Heavy- and light-chain variants of an antibody Fv against a Streptomyces anti-sigma factor antagonist

Target, an anti-sigma factor antagonist from Streptomyces: MTTHEGVPVVRLHGDLDEENVHDLDRLLAAAAAEGSTRTVVDLSRAHFVDSSVLHALLDAHAAHERAGAVLVLAGPLHVPVRRLFEVTGTAPAFRMADSLEAAITW

Starting Fv: VH: QVELVQSGAEVKKPGESLKISCKGSGYGFTSHAIGWVRQAPGKGLEWMGEIEPFIDDTEYSPSFQGQVTISADKSISTAYLQWSSLKASDTAMYYCARIGESPTSYEYWGQGTLVTVSS VL: DIALTQPASVSGSPGQSITISCTGTSSDVGRFYIDSWYQQHPGKAPKLMIYEVSERPSGVSNRFSGSKSGNTASLTISGLQAEDEADYYCSSDASNGPTLVFGGGTKLTVL

This is the structural model for those sequences.
């Protein structure tokens, strides 16, 4: 996790599945604790995302809304990841930006 | 029109340092990642690494990790590829390239910088 | 690690269709996704011809088409023309290796 101009940024790499979910939960909790009104999760280097990670992202989205903050997901998305959001119908639940810069400056 | 303009050809000796550049124009420089691709004479393309200039985050191919430094100067819209000590095997054409709509596809390419390393 | 295997060369006559294959193999459990094709004329930078398996960038002729079956991607060039003579590279991402890998390249000769 890094911070850019006061915005926490969590960059995800490679295959993301149940083995990563505890680390992801810890990073997103740490991002929320920084008191920022916005957290960015950068998916542009994620090659695969499974349902356990998707649920963690949905939980983090809900937690940010309860705290009066926003969670923004940044693309561009690899095809397998885009397919997951499309097949599950979850893309409309998130704030999706086409780039890391667009997400950070939301 | 997106344009990537690279610095000119270099002739160097082994052990010398070198920094070559790639200046982007026609788009917001920090909006897209920039990669570096090597092509040895008569050989294929090799991905070296990529930088996200907005946050200065860099990823390297394992084959090039620790061998080169990729960096950017956002104030002049320029990415760099740098060696601290050149080897004869570094003789190659080096391209910078910017992703397009897909994170895995380079849509815009610089003209290339030929680096020749010989004693 | 992944490896992308292309034939070293292919040839065709003007007006014919030709297909260039790209087959991926991996020595570990990582995933890869072959999605892009590049054209390179001698002395020139590569040009993106296909991305996301079958999409064409603006300005790329519809004579170029891409497809994929299993771990093999294919570039098909219909109505072959002299200017299609070039080297062609496929590329893939990989989750357990370099973010991007190129195939070894295929030299297309137009006879």
């Amino acid at each position: 996790m890094t911070t850019h101009e006061g915005v926490p940024v969590v960059r995800l790499h490679g295959d993301l599945d149940e083995e990563n979910v505890h680390d992801l939960d810890r990073l997103l909790a740490a991002a929320a604790a920084e008191g920022s009104t916005r957290t960015v999760v950068d998916l542009s280097r994620a090659h695969f995302v499974d349902s356990s990670v998707l649920h963690a992202l949905l939980d983090a989205h809900a937690a940010h809304e309860r705290a009066g903050a926003v969670l923004v997901l940044a693309g561009p998305l690899h095809v397998p990841v885009r397919r997951l959001f499309e097949v599950t119908g979850t893309a409309p639940a998130f704030r999706m930006a086409d780039s890391l810069e667009a997400a950070i400056t939301w | 029109q997106v344009e990537l303009v690279q610095s000119g050809a270099e002739v160097k000796k082994p052990g010398e340092s070198l920094k070559i550049s790639c200046k982007g124009s026609g788009y917001g420089f920090t909006s897209h990642a920039i990669g570096w691709v090597r092509q040895a004479p008569g050989k294929g393309l090799e991905w070296m690494g990529e930088i996200e200039p907005f946050i200065d985050d860099t990823e390297y191919s394992p084959s090039f990790q620790g061998q080169v430094t990729i960096s950017a100067d956002k104030s002049i819209s320029t990415a760099y590829l740098q060696w601290s000590s050149l080897k004869a095997s570094d003789t190659a054409m080096y391209y910078c390239a910017r992703i397009g709509e897909s994170p895995t596809s380079y849509e815009y390419w610089g003209q290339g910088t030929l680096v020749t390393v010989s004693s | 690690d992944i490896a992308l295997t292309q034939p070293a060369s292919v040839s065709g006559s003007p007006g014919q269709s030709i297909t260039i294959s790209c087959t991926g193999t991996s020595s570990d459990v990582g995933r890869f996704y072959i999605d892009s094709w590049y054209q390179q004329h001698p002395g020139k930078a590569p040009k993106l011809m296909i991305y996301e398996v079958s999409e064409r960038p603006s300005g790329v002729s519809n004579r170029f088409s891409g497809s994929k079956s299993g771990n093999t991607a294919s570039l098909t060039i219909s109505g072959l023309q002299a200017e299609d003579e070039a080297d062609y590279y496929c590329s893939s991402d990989a989750s357990n290796g370099p973010t991007l890998v190129f195939g070894g390249g295929t030299k297309l000769t137009v006879l």

In the starting model, the heavy chain covers target His4, Arg11 and the helical residues Leu100, Glu101 and Ile104, and extends to the loops bearing Arg45 and His78. The light chain meets the adjoining target surface around Asp15, His47 and Val79. Antibody residues are labelled heavy or light, and numbering is sequential along each chain. All structures and binding changes described here are computational predictions rather than laboratory measurements. Each round compares a mutation with the baseline, the best design up to that point.

Round 1 changes heavy Pro103 to Gln in CDR-H3, and predicted binding is unchanged. The proline rests against target Pro76, Leu77 and His78, whereas the glutamine lies against Ser44 and makes a backbone hydrogen bond with Arg45. The antibody shifts, gaining a hydrogen bond from heavy Asp57 to target Thr2 but losing the salt bridge from heavy Glu59 to target Arg45. These and other exchanges appear to cancel, and proline stays.

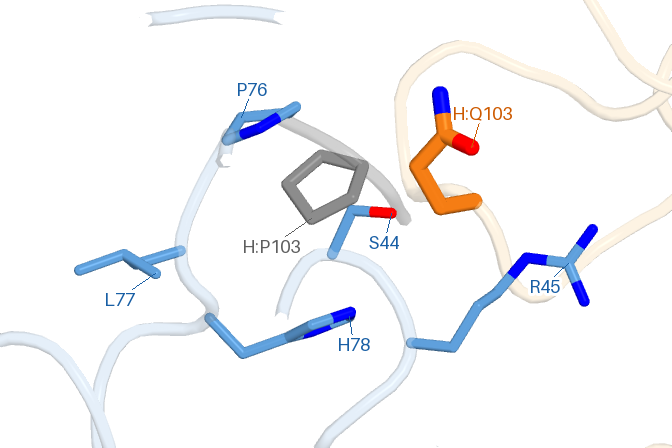
Heavy Pro103 to Gln, with the old side chain in gray, the new one in orange, and target Ser44, Arg45, Pro76, Leu77 and His78 in blue. Each close-up shows one of several predicted models, with close polar atoms joined by dashes; the description keeps to bonds found in a majority of the models.

In round 2, heavy Thr104 to Val increases predicted affinity and enters the baseline. This CDR-H3 threonine sits against target His78, which the valine only grazes. The mutation replaces a hydroxyl with a methyl group at nearly constant size, but the contacts do not explain the gain.

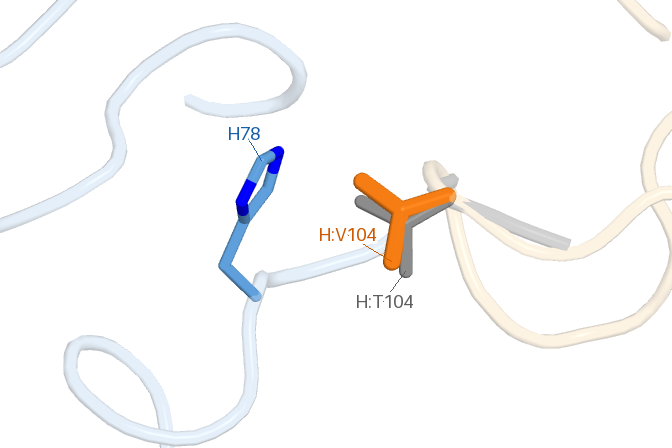
Heavy Thr104 to Val, beside target His78.

Light Arg31 to His, in round 3, is predicted to be neutral. Both side chains reach from CDR-L1 to target Asp15 and Phe48, with the arginine's salt bridge to Asp15 becoming a hydrogen bond. A polar partner for the carboxylate may be sufficient here, even without a full positive charge. The baseline keeps arginine.

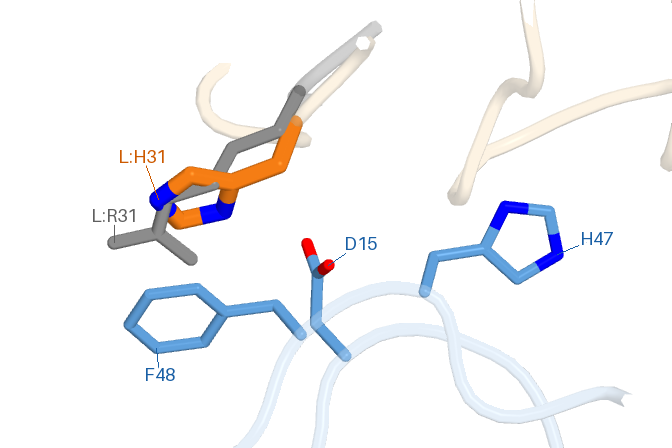
Light Arg31 to His, with target Asp15, His47 and Phe48.

Round 4 tests heavy Phe54 to Ile in CDR-H2 and leaves predicted affinity about the same. The phenyl ring contacts target His4, Glu101 and Ile104. Isoleucine keeps the latter two, adds Leu100 and makes a backbone hydrogen bond with His4, suggesting that a branched aliphatic group can cover this helix about as well as a ring. Phenylalanine is retained.

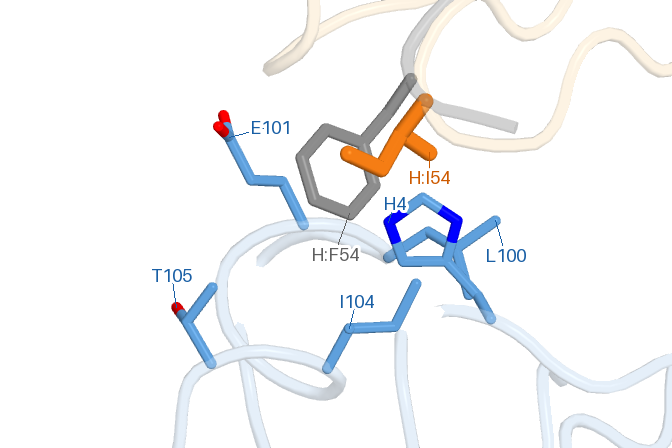
Heavy Phe54 to Ile, with target His4, Leu100, Glu101, Ile104 and Thr105.

With light Gly97 to Lys in round 5, predicted binding is improved, and the variant becomes the baseline. The CDR-L3 glycine has no consistent partner, while the lysine makes a backbone hydrogen bond with target His13. The antibody also settles differently: light Tyr33 gains a hydrogen bond to target Asp15, and heavy Pro103 and Val104 meet target Ser44 and Arg45, respectively. Losses include the salt bridge between heavy Glu59 and target Arg45. Since the lysine forms no salt bridge, the benefit may come from a less flexible loop and the altered fit more than from its charge.

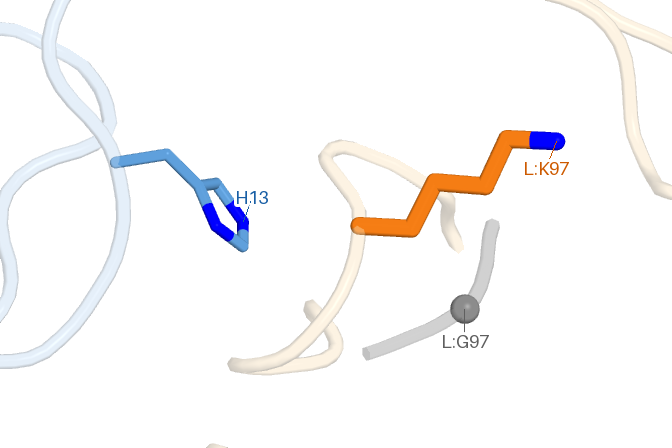
Light Gly97 to Lys near target His13, with the previous antibody superimposed on the new pose.

Round 6 changes light Tyr33 to Val in CDR-L1, and predicted affinity decreases sharply. The tyrosine lies across target Gly14, Asp15 and His47 and hydrogen bonds to Asp15, whereas valine contacts only His78. Light Asp93, Ala94 and Lys97 also lose their hydrogen bonds to target His13, so the large ring may help seat the neighbouring CDR-L3. The mutation is discarded.

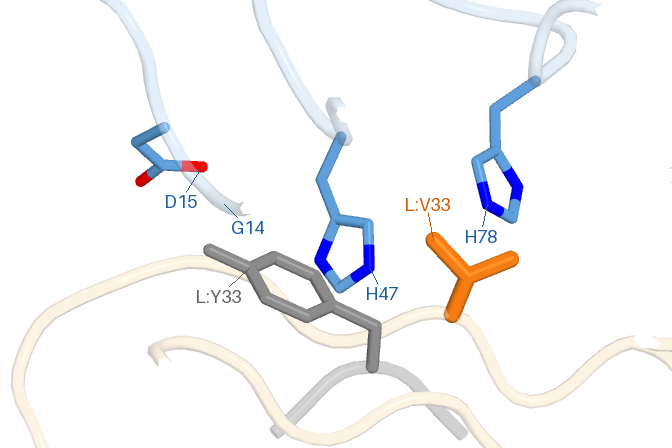
Light Tyr33 to Val, with target Gly14, Asp15, His47 and His78.

In round 7, light Glu52 to Thr is predicted to be strongly deleterious and is not kept. In the baseline, this CDR-L2 glutamate lies against target His78 and Val79, hydrogen bonding to the histidine and to the valine's backbone. Threonine is shorter and uncharged and probably cannot reach these partners, although the variant cannot be placed reliably enough to assign new contacts.

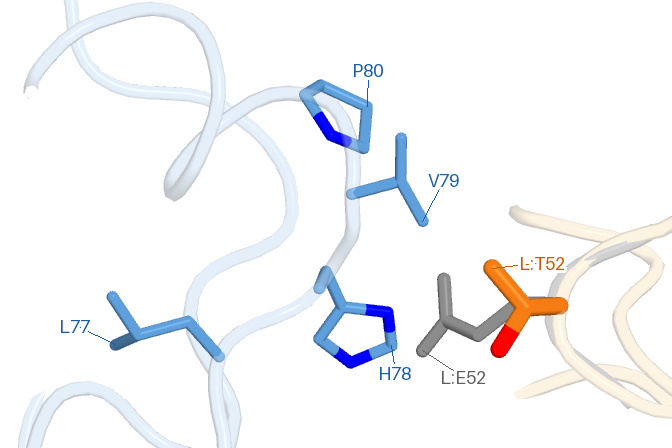
Light Glu52 to Thr, with target Leu77, His78, Val79 and Pro80.

Heavy Phe54 to Arg, in round 8, greatly reduces predicted binding. The baseline ring covers target His4, Glu101, Ile104 and Thr105, while the arginine variant yields no dependable model of the complex. Burying a charged group against the helix plausibly costs more than nearby target Glu101 could repay. Phenylalanine stays.

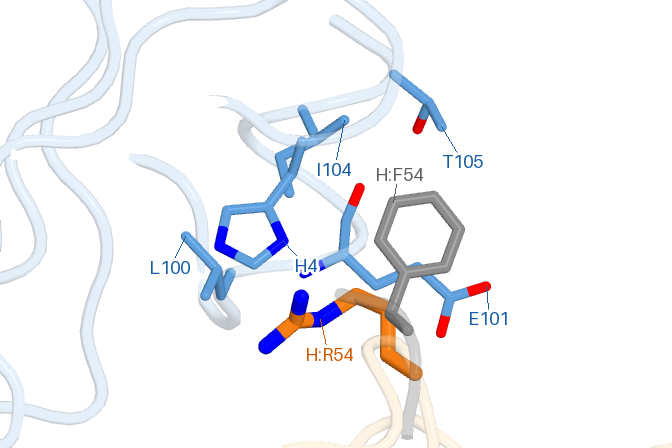
Heavy Phe54 to Arg, with target His4, Leu100, Glu101, Ile104 and Thr105.

Round 9 changes heavy Phe54 to Pro, with a large decrease in predicted affinity. The antibody's position on the target becomes uncertain, so the new contacts are unknown. Although nonpolar, proline projects little from the backbone and restricts its geometry, and it may leave the patch around target Ile104 uncovered or distort CDR-H2. It is not carried forward.

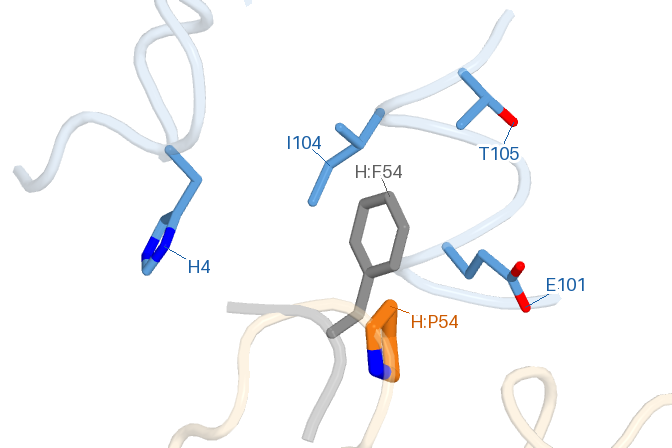
Heavy Phe54 to Pro, with target His4, Glu101, Ile104 and Thr105.

In round 10, light Ala94 to Val is predicted to be beneficial and joins the baseline. Either residue at this CDR-L3 position makes a backbone hydrogen bond with target His13, so the contacts do not account for the difference. One possibility is that the beta-branched valine steadies the loop in a suitable conformation.

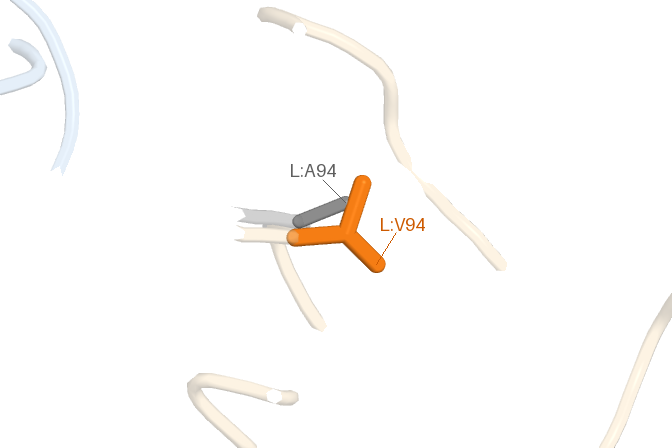
Light Ala94 to Val, with no target residue close enough to be drawn.

Round 11 introduces heavy Phe54 to Lys, and predicted binding is severely reduced. The ring's contacts with target His4, Glu101, Ile104 and Thr105 give way to a poorly defined complex. As with arginine, a flexible, positively charged side chain seems ill suited to a patch that accepts phenylalanine or isoleucine. The baseline stands.

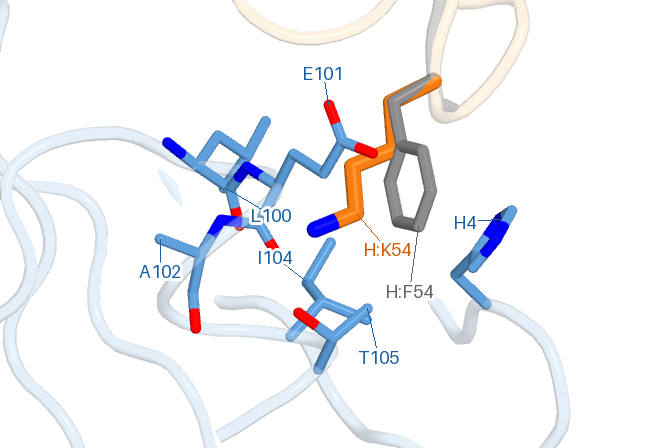
Heavy Phe54 to Lys, superimposed on the earlier design's pose, with target His4, Leu100, Glu101, Ala102, Ile104 and Thr105.

Round 12 repeats heavy Phe54 to Ile on the current baseline, and the mutation is again predicted to be neutral. Isoleucine keeps target Glu101 and Ile104, exchanges Thr105 for Leu100 and makes a backbone hydrogen bond with His4. Together, the variants at this position point to a need for nonpolar bulk, whether aromatic or aliphatic. Phenylalanine remains in place.

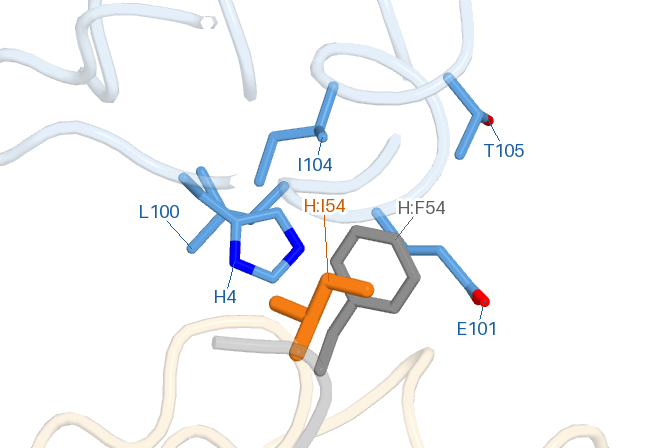
Heavy Phe54 to Ile, among target His4, Leu100, Glu101, Ile104 and Thr105.

Light Tyr33 to Lys, in round 13, causes a steep decrease in predicted affinity and is dropped. Lysine forms a salt bridge with target Asp15 and still meets His47, but lacks the tyrosine's contact with Gly14 and its hydrogen bond to the Asp15 backbone. Light Arg31 loses its own salt bridge to that aspartate, and light Asp93 and Val94 lose their hydrogen bonds to target His13. The new ion pair thus seems only to replace an existing one while sacrificing the support of the ring.

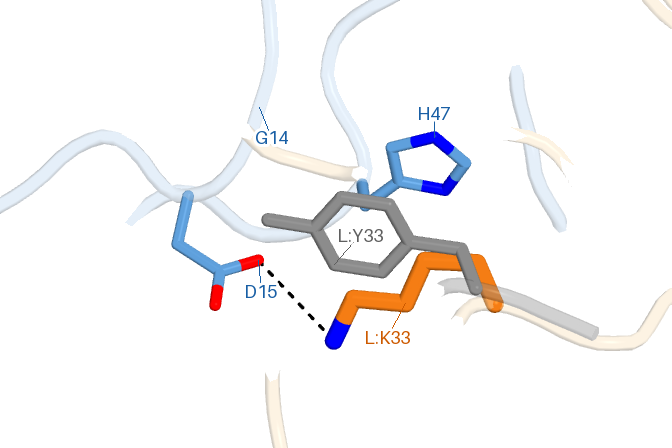
Light Tyr33 to Lys, with target Gly14, Asp15 and His47.

Round 14 returns heavy Val104 to Thr, and predicted binding is unchanged. Both residues rest against target Arg45 and His78, consistent with their similar shapes. The advantage of valine in round 2 is not seen on this baseline and may depend on the surrounding sequence or the earlier orientation. Valine is kept.

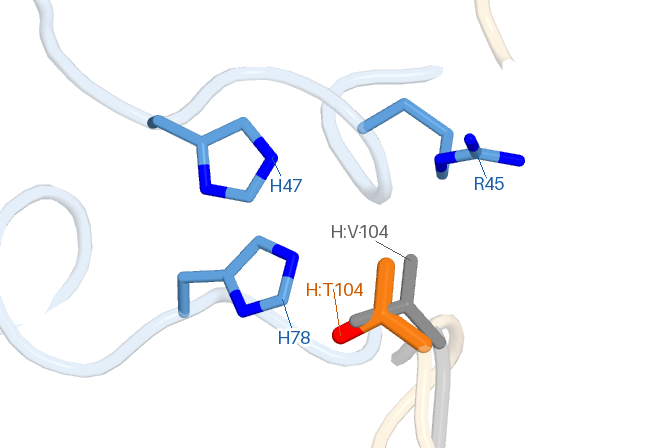
Heavy Val104 to Thr, with target Arg45, His47 and His78.

In round 15, light Thr99 to Gln has no appreciable effect on predicted affinity and is not adopted. This CDR-L3 position makes only glancing contact with target Arg45 before and after, so the longer amide side chain apparently finds nothing more to engage.

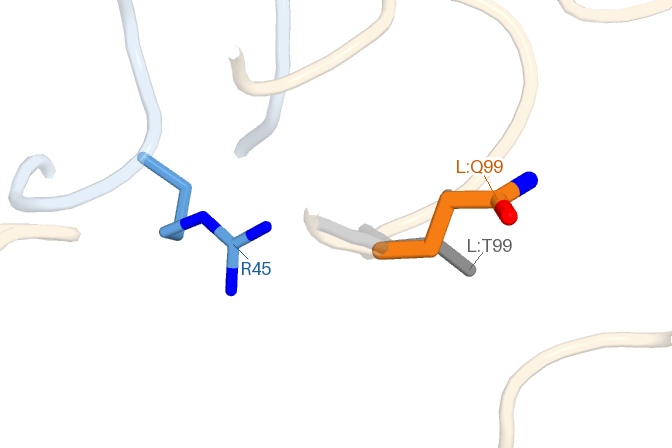
Light Thr99 to Gln, near target Arg45.

Round 16 changes light Asp93 to Ser in CDR-L3, which is predicted to be highly deleterious. The aspartate hydrogen bonds to target His13 and His47 and forms a salt bridge with Arg45, while serine retains only the hydrogen bond to His47. Heavy Val104 also parts from target Arg45, and light Tyr33 from target Gly14 and the Asp15 backbone. The carboxylate probably ties together a network that a small neutral hydroxyl cannot sustain. Aspartate stays.

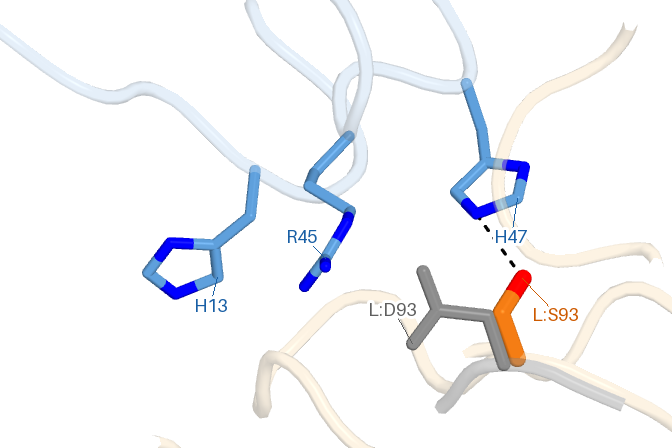
Light Asp93 to Ser, with target His13, Arg45 and His47.

With light Asn96 to Asp in round 17, predicted binding is unchanged. Both residues merely brush target His13 from CDR-L3, and the added negative charge gains no evident partner. The baseline retains asparagine.

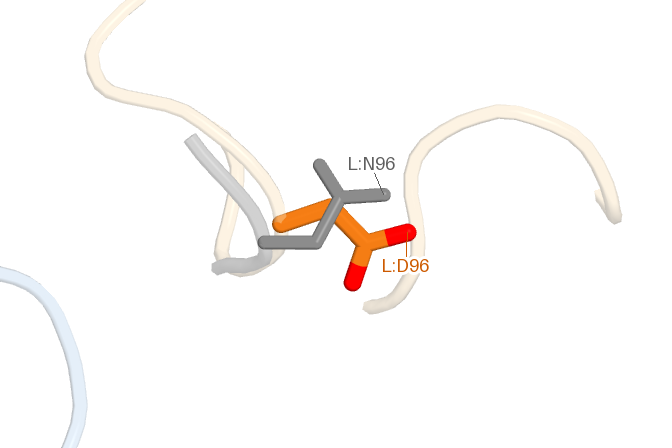
Light Asn96 to Asp, with no target residue near enough to be shown.

The best design of the series combines heavy Thr104 to Val, light Gly97 to Lys and light Ala94 to Val. Its predicted binding is greatly improved over the starting Fv, and its interface is modelled with confidence.

Final Fv: VH: QVELVQSGAEVKKPGESLKISCKGSGYGFTSHAIGWVRQAPGKGLEWMGEIEPFIDDTEYSPSFQGQVTISADKSISTAYLQWSSLKASDTAMYYCARIGESPVSYEYWGQGTLVTVSS VL: DIALTQPASVSGSPGQSITISCTGTSSDVGRFYIDSWYQQHPGKAPKLMIYEVSERPSGVSNRFSGSKSGNTASLTISGLQAEDEADYYCSSDVSNKPTLVFGGGTKLTVL

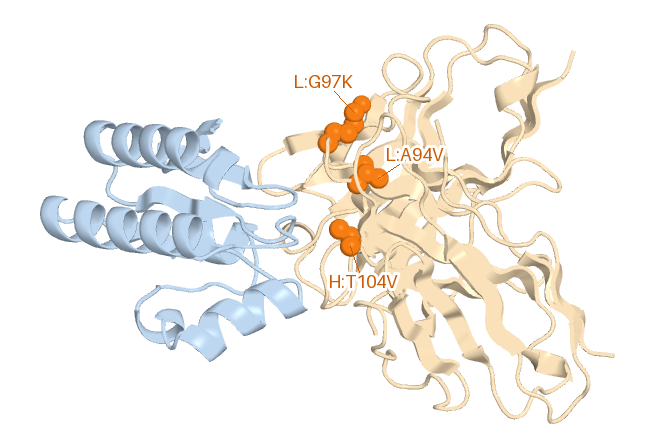
The whole final complex, with the target in pale blue, the antibody in pale orange and the side chains that differ from the start as orange spheres.

Against this target, the predictions favor a binder anchored at four of the tested positions. Heavy 54 needs a bulky nonpolar side chain, Phe or Ile, against target His4 and the helix bearing Glu101 and Ile104. Light 33 favors Tyr, which covers target Gly14 and His47 while hydrogen bonding to Asp15. Light 52 favors Glu for target His78 and the Val79 backbone, and light 93 favors Asp between target His13, Arg45 and His47. Nearby, Val at light 94 and Lys at light 97 are preferred over Ala and Gly, in a loop that meets target His13 through backbone hydrogen bonds.

The predictions allow more latitude at heavy 103 and light 31, 96 and 99, at least for the single replacement tried at each, and heavy 104 accepts Val or Thr in the final context. They argue against a positive charge or proline at heavy 54, against exchanging the ring at light 33 for Val or Lys, and against replacing the acidic side chains at light 52 and 93 with short neutral ones.